Q: What is the target?

A: Xanthine phosphoribosyltransferase, a purine salvage enzyme, from Erysipelotrichaceae.

Q: Where does the binder sit? Here are the starting sequences.

Target: MVYACSDGSGESSKQPEACSVKRGNTMEELKRIIEEKGKVLSDQVLKTDSFLNHSVDPVLMDHIGRDFAGHFRDDGITKVITIESGGIAPALATAMHLGVPMVFVKKARPVTMTAPLTATVHSFTKNRDYELCVEQGLIKAEDHVLFIDDFLANGDAFKGILTLLDQAQAHLAGAGICIEKSWQHGRKTIRDLGIPLYVLASVKSMSEDGIVWDEPDQ

Binder, an 89-residue minibinder: DEDEEQYKSVEKELPLTKKEGGKEIYIGKLTLDKSSFNEEFLITLASWLMREKKGGLLTDKEREEAKKIIEEFMETKEFKEAKKEILSQ

Co-folded model of the target and the binder:
Amino acid sequence: MVYACSDGSGESSKQPEACSVKRGNTMEELKRIIEEKGKVLSDQVLKTDSFLNHSVDPVLMDHIGRDFAGHFRDDGITKVITIESGGIAPALATAMHLGVPMVFVKKARPVTMTAPLTATVHSFTKNRDYELCVEQGLIKAEDHVLFIDDFLANGDAFKGILTLLDQAQAHLAGAGICIEKSWQHGRKTIRDLGIPLYVLASVKSMSEDGIVWDEPDQ
Amino acid sequence: DEDEEQYKSVEKELPLTKKEGGKEIYIGKLTLDKSSFNEEFLITLASWLMREKKGGLLTDKEREEAKKIIEEFMETKEFKEAKKEILSQ
């Protein structure tokens, strides 16, 4: 039987396995669901449409949000930020557990956005620039912001978020990522800036034979 | 709506410094990759490093200084060599 390590449990503090299992409970659940419902389309592409970023499993999202909120509980988070659309569900669930607002950045400026902050991001696949936008005033200098997203690969979206947060002069307390492709540079990009990164499922490689999980980099 | 684009990129680390009173002051280290050569993003990195060093928010003057620092950084031999190497991949 594997025990979950709970806050304030002095009895389990000397049982590293129990503490590790508590921290990895949602991690283990997410990996299992990815193995059961995810589709490896190539060694670079994992399809999660049925539970994460198109059709959303609300029980899984609640568990993910609880885990991210728990990890960042003591960091004074005042706002959660993400990028539409795949990040919205896990970011909202996290914000609900933290009791703070969530803001999502848009990939195109709607007519209702009258005073945007903007950041230009280059698409290497499409060989063109696109613009991340958020209404001015939704993120403030006193905010301690947590970035939550569904996937991390090279971290280009994160760079756009960093640009917007710099314009707002907000504090970035950390990043929580559901699924990381650990062969990509995103982890290094975030950590080289001194930003705490917490990942629920780290993919080392994938093929028609399945997924090889990377070890958590605590 | 893609999660993120997937491409190969070499990374290079360079020091970021500024001149003040004839002295060269270390601000921090930049890790550059293929997507780093947007000047807006480089200014963002400089601003972020300056905030970390100061331990607080930047004034408007300091934000303008970040832009000048990056303009000078982009003219260095080390930056130009790193850019050539990274973009040739």
């Amino acid at each position: 039987m594997v025990y979950a390590c709970s806050d304030g449990s002095g009895e389990s503090s000397k049982q590293p396995e129990a503490c590790s299992v508590k921290r990895g409970n949602t991690m283990e659940e997410l990996k299992r669901i990815i193995e059961e419902k995810g589709k490896v389309l190539s060694d670079q592409v994992l399809k999660t449409d049925s539970f994460l970023n198109h059709s959303v499993d609300p029980v899984l999202m609640d568990h993910i949000g609880r885990d991210f909120a728990g990890h960042f509980r003591d960091d004074g988070i005042t706002k959660v930020i993400t990028i539409e659309s795949g990040g919205i569900a896990p970011a909202l669930a996290t914000a609900m557990h933290l009791g703070v607002p969530m803001v999502f950045v848009k990939k195109a400026r709607p007519v209702t956005m009258t005073a945007p902050l903007t950041a230009t991001v280059h698409s290497f696949t499409k060989n063109r620039d696109y613009e991340l936008c958020v209404e001015q005033g939704l993120i403030k200098a006193e905010d301690h912001v947590l970035f939550i997203d569904d996937f991390l690969a090279n971290g280009d979206a994160f760079k756009g978020i960093l640009t917007l947060l710099d314009q707002a002069q907000a504090h970035l307390a950390g990043a929580g990522i559901c699924i990381e492709k650990s062969w990509q540079h995103g982890r290094k990009t975030i950590r080289d800036l001194g930003i705490p990164l917490y990942v629920l499922a780290s993919v080392k490689s994938m093929s028609e034979d399945g997924i090889v999980w990377d070890e958590p980099d605590q | 709506d893609e999660d993120e684009e997937q491409y190969k990129s070499v990374e290079k680390e360079l020091p970021l410094t500024k001149k003040e009173g004839g002295k060269e002051i270390y601000i921090g280290k930049l890790t550059l990759d293929k997507s780093s050569f947007n000047e807006e993003f480089l200014i963002t990195l400089a601003s972020w490093l300056m905030r970390e060093k100061k331990g607080g928010l930047l004034t408007d003057k300091e934000r303008e200084e970040a832009k000048k620092i990056i303009e000078e950084f982009m003219e260095t031999k080390e930056f130009k060599e790193a850019k050539k190497e990274i973009l040739s991949q």

A: Its N-terminal loop lies along target loops around F124 and N154, while its first helix meets the target helix bearing K159, T163 and D166. All structures and outcomes here are computed estimates of binding, not measurements. Each design is compared with the working design, the best so far.

Q: What does the binder gain or lose from S to T at position 47 and R to N at position 51, in its first helix?

A: Predicted binding is greatly reduced. T47 rests against target D166, but N51 gives up arginine's salt bridge to that residue and its contacts with target Q169 and A170, which may contribute.

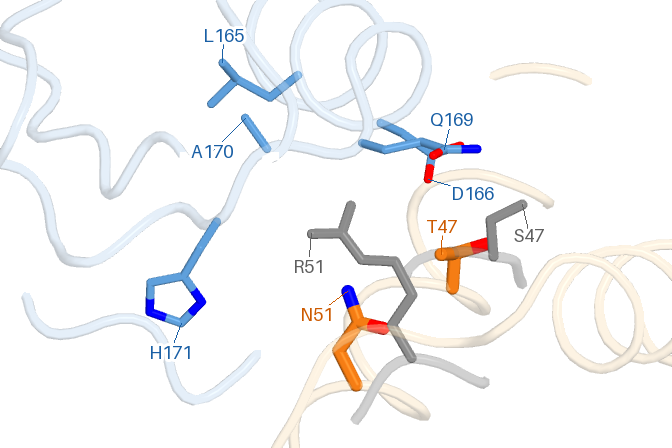
Binder replacements S47T and R51N near target D166 and Q169, with old side chains gray, new ones orange and target residues blue. In every panel, a dashed line is a polar contact in that particular model; the description keeps to bonds found in a majority of the models.

Q: And E to A at position 5, in the N-terminal loop, with R to E at position 63, in the second helix?

A: This design ranks lower. Alanine loses glutamate's hydrogen bonds to target S123, F124 and T125. Reversing the charge at 63 removes a salt bridge to target D166. Either loss could matter.

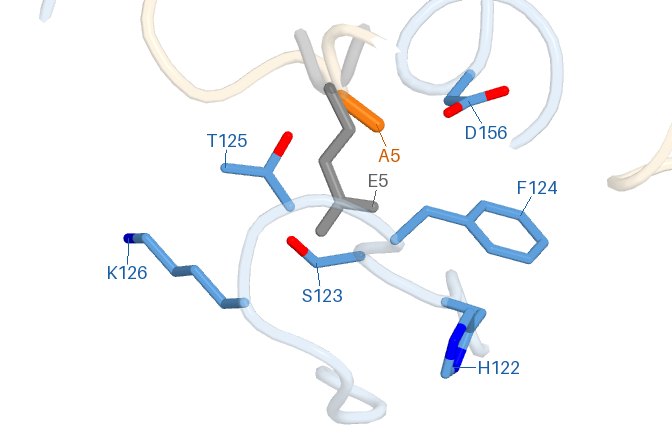
E5A near target S123, F124 and T125.

Q: What about the loop replacements E to K at position 11, K to N at position 34 and L to M at position 57?

A: They are predicted to be highly damaging. The original residues touch target H185 and K188, F124, and Q169, respectively. The new design has no reliable placement, so its contacts cannot explain the result.

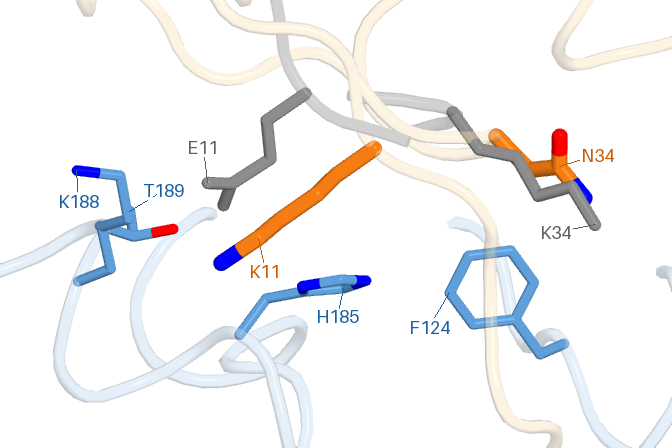
E11K and K34N near target F124, H185 and K188.

Q: How do F to H at position 41, in the first helix, and L to V at position 58, in a loop, fare?

A: They underperform badly in silico. Histidine keeps phenylalanine's contact with target K159 and adds a hydrogen bond to the target's T120 backbone, while position 58 stays peripheral. These local contacts don't explain the drop, though binder Q6 and Y7 lose contacts elsewhere.

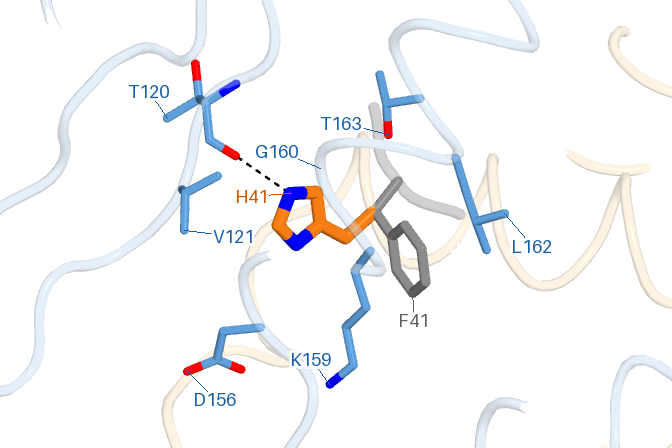
F41H near target T120, V121 and K159.

Q: Next come E to S at position 4, E to K at position 13, in the first strand, and E to D at position 40, in the first helix.

A: Predicted binding falls steeply. E4's hydrogen bonds to the target backbone at A153 and G155 disappear, as do E13's salt bridge to target K188 and E40's contacts with target T120 and T163. None of the new residues makes lasting contact.

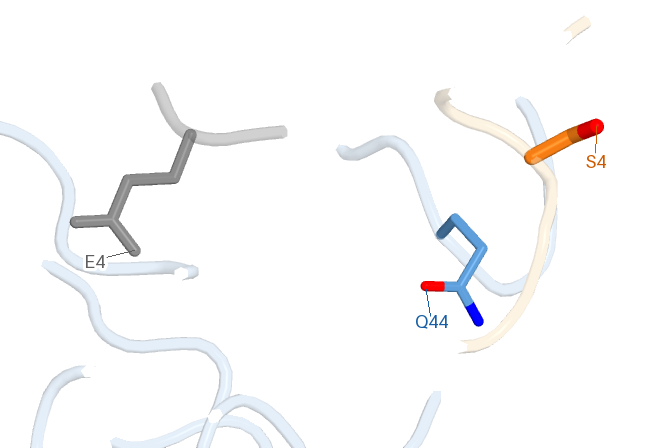
E4S near target Q44, with the old binder laid onto the new pose.

Q: What follows from S to H at position 9, S to Y at position 35 and W to Y at position 48?

A: The design ranks far lower. H9 touches target H185 without the former backbone hydrogen bond. Y35 loses the loop serine's hydrogen bonds to target D156 and K159, perhaps because its hydroxyl sits too far out. In the first helix, Y48 keeps target L162 but loses L172.

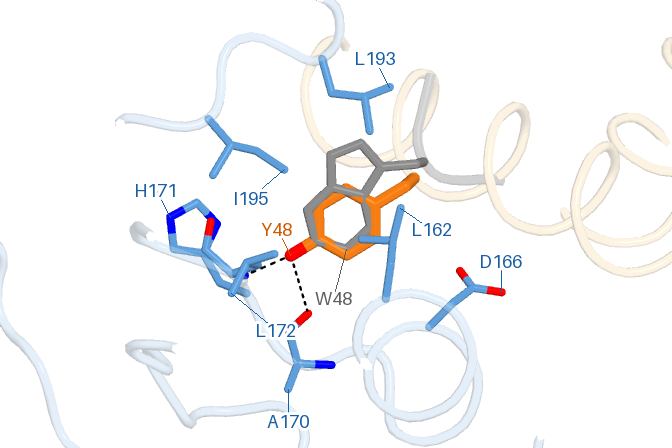
W48Y near target L162 and L172.

Q: And E to W at position 5, with R to E at position 63?

A: The pair is predicted to weaken binding greatly. Tryptophan leaves target S123 through T125 for a largely hydrophobic patch including V45, L46 and F151. E63 hydrogen-bonds to target Q169 but lacks arginine's salt bridge. The new packing apparently cannot compensate.

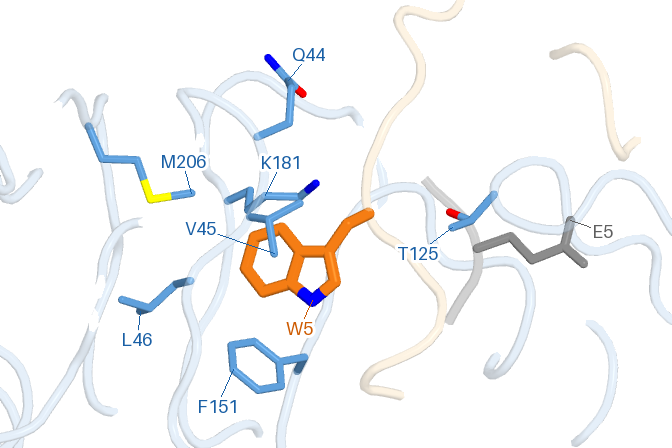
E5W near target V45, L46 and F151, with the old binder laid onto the new pose.

Q: What about E to L at position 4, D to F at position 33 and L to K at position 45?

A: Predicted binding is sharply reduced, with no dependable pose. Leucine cannot make E4's side-chain hydrogen bonds, phenylalanine cannot make loop residue D33's salt bridge to target K159, and lysine brings charge where the first helix meets target L193. Any could be responsible.

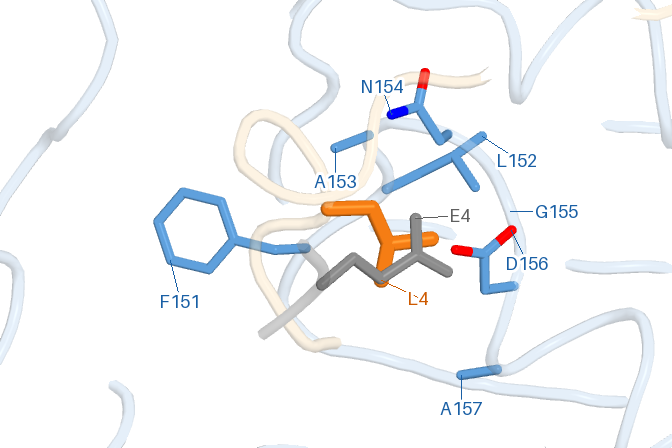
E4L near target A153 and G155, with the variant laid onto the earlier design's pose.

Q: How about E to K at position 5, E to R at position 11 and S to Q at position 47?

A: This design also ranks far lower. K5 abandons the hydrogen bonds around target T125 and only grazes Q44. R11 keeps target H185 but loses K188, possibly through repulsion, while Q47 leans on target D166.

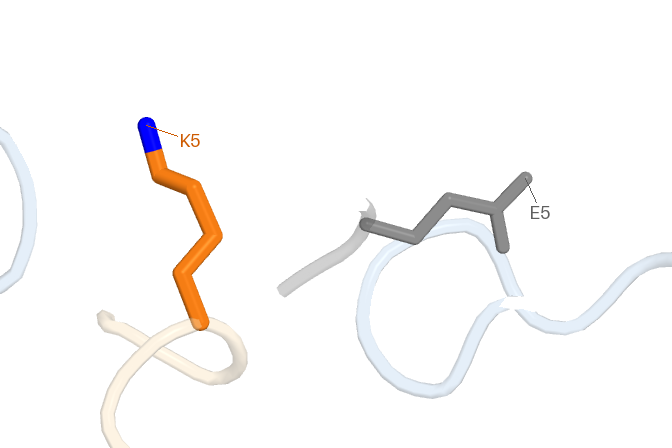
E5K, with the old binder laid onto the new pose and no target residue close enough to draw.

Q: What happens with E to D at position 2, in the N-terminal loop, and L to M at position 45?

A: Predicted binding is improved, and this becomes the working design. Previously without stable contact, position 2 now lies near the like-charged target D150. Methionine keeps leucine's hydrophobic contact with target L193. Binder D1 gains a salt bridge to target K107, but does so in lower-ranking designs too, so the gain lacks a clear explanation.

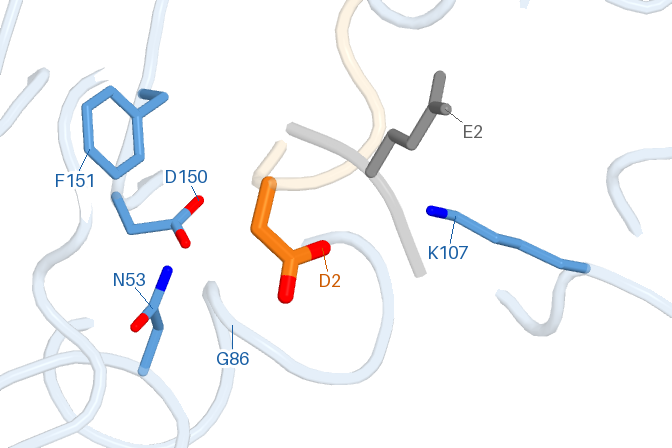
E2D near target K107, D150 and F151.

Q: From there, what about E to D at position 5, E to A at position 11 and W to Q at position 48?

A: Together they outperform the working design in silico and are carried forward. D5 trades the hydrogen bonds around target T125 for a backbone bond to K181, and sits near acidic D156. A11 still touches target H185, without glutamate's hydrogen bond. Q48 keeps target L162, loses L172, and reaches L193 and I195, its amide bonding to the L193 backbone. That mixed fit may help, but is not isolated.

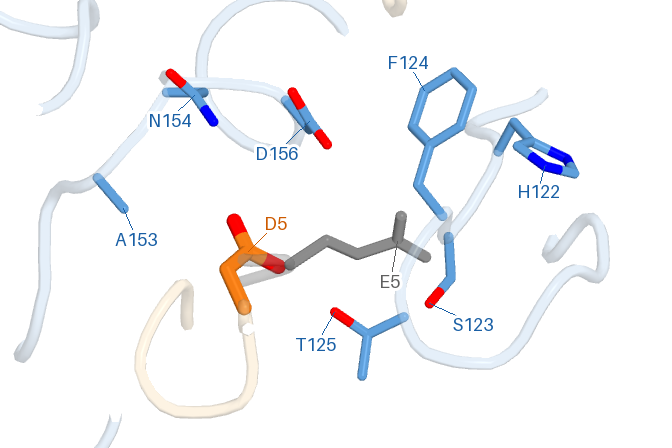
E5D near target S123, T125 and D156.

Q: And Q to M at position 6, in the N-terminal loop, with E to F at position 40?

A: They are predicted to be very damaging. M6 retains glutamine's contacts with target V45 and T125. F40 still meets target T163 but cannot hydrogen-bond to Q167, and binder N38 and T44 also lose hydrogen bonds, suggesting this patch prefers polar partners.

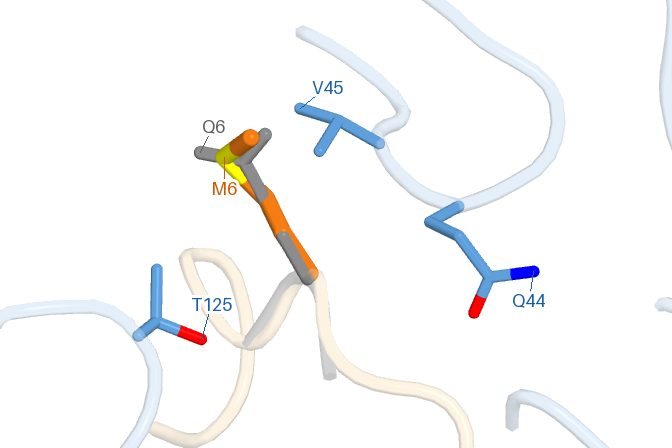
Q6M near target V45 and T125.

Q: What of S to L at position 36, in a loop, and E to M at position 40?

A: Predicted binding is reduced. L36 presses on target K159, which serine only brushes. M40 touches target A119 and T163 but again loses the Q167 hydrogen bond, which extra packing may not repay.

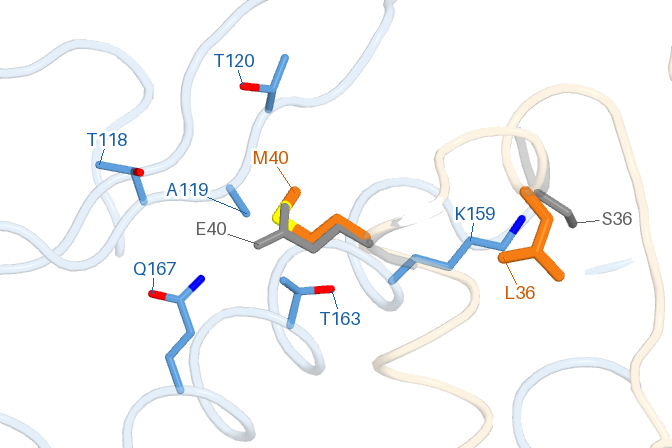
S36L and E40M near target A119, K159, T163 and Q167.

Q: How do D to F at position 1, F to I at position 41 and R to A at position 51 compare?

A: Predicted binding is essentially unchanged, so the working design stays. F1 exchanges the salt bridge to target K107 for packing on I83, V121 and Y130. I41 keeps only target K159, and A51 loses the bridge to target D166. New salt bridges from binder D2, D3 and E4 may offset these losses.

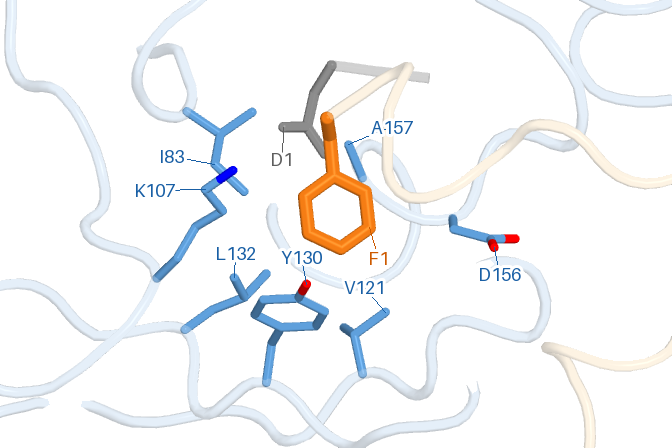
D1F near target I83, K107, V121 and Y130.

Q: And Y to A at position 7, in the N-terminal loop, with E to Q at position 13?

A: They are predicted to be tolerated, with no real gain, and are not kept. Alanine loses tyrosine's packing on target F124 and hydrogen bonds to N154 and D156. Q13 swaps the salt bridge to target K188 for a hydrogen bond to D192, perhaps compensating by easing repulsion there.

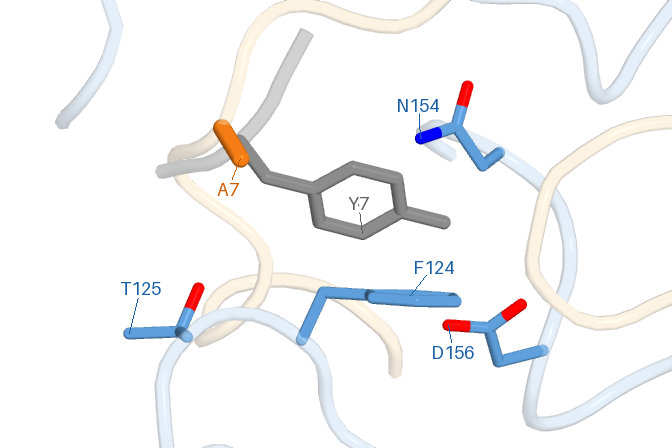
Y7A near target F124, N154 and D156.

Q: What about D to G at position 1 and F to Y at position 41?

A: The pair is predicted to strengthen binding and gives the new working design. Glycine loses the salt bridge to target K107 but keeps a backbone bond to D150. Y41 retains only target K159 among phenylalanine's partners. Binder D2 gains hydrogen bonds to the target backbone at D156 and A157, so glycine may let its neighbor settle in.

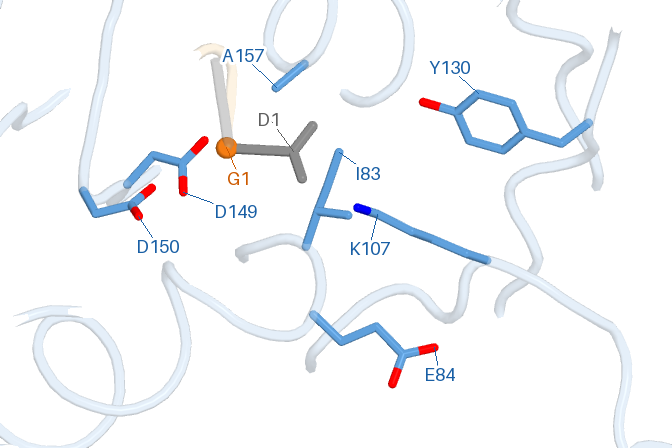
D1G near target K107, D149 and D150.

Q: And D to P at position 2, with E to Q at position 13?

A: This design ranks lower and is dropped. Proline keeps target F151 but loses aspartate's hydrogen bonds to the target backbone at A153 and G155 through A157. Q13 again exchanges target K188's salt bridge for a bond to D192. Since Q13 appears in a tolerated design, proline is the likelier cause.

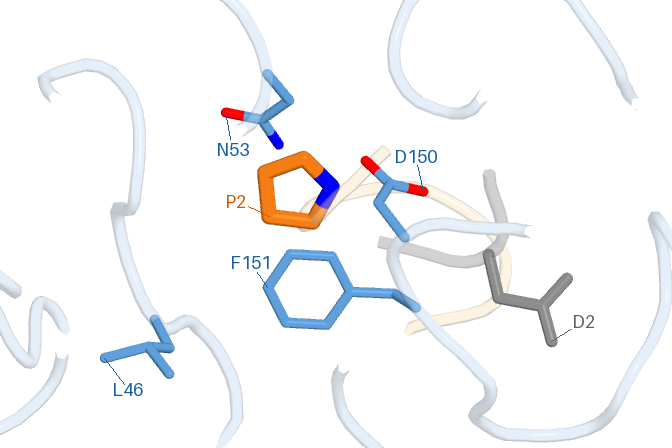
D2P near target D150 and F151, with the old binder laid onto the new pose.

Q: Which design is best overall?

A: The one carrying G1, D2, D5, A11, Y41, M45 and Q48. It ranks far above the start, with a confidently predicted interface.

Final binder: GDDEDQYKSVAKELPLTKKEGGKEIYIGKLTLDKSSFNEEYLITMASQLMREKKGGLLTDKEREEAKKIIEEFMETKEFKEAKKEILSQ

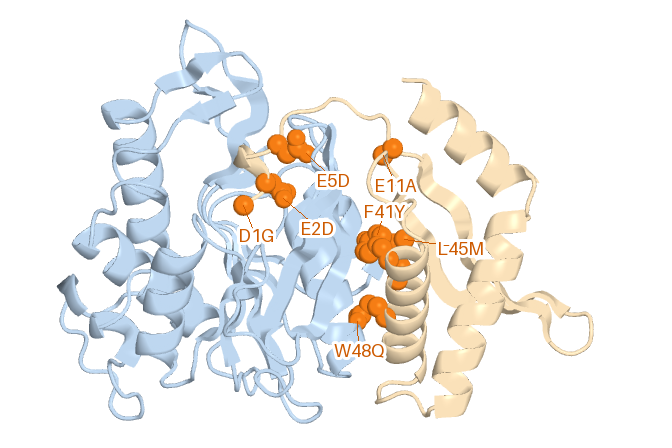
The final complex, target pale blue and binder pale orange, with side chains that differ from the start as orange spheres.

Q: What does this target want from a binder?

A: The predictions favor a flexible, acidic N-terminus: glycine at 1, aspartate at 2 bonding to the target backbone around G155, E4 pairing with target K107, and aspartate at 5, which in the final design bonds to target F124 and T125. They also favor acidic D33 and small, polar S35 beside target K159.

Along the first helix, they favor a hydrogen-bonding residue at 40 for target Q167, an aromatic at 41 against K159, and hydrophobic methionine at 45 with polar glutamine at 48 against L193. Binder R63 supplies a positive partner for target D166, while Y7 and R51 appear replaceable.

They argue against proline at 2, alanine, tryptophan or lysine at 5, positive charge at 11, hydrophobic residues at 40 and an acid at 63. Because every replacement comes with others, each preference remains an inference.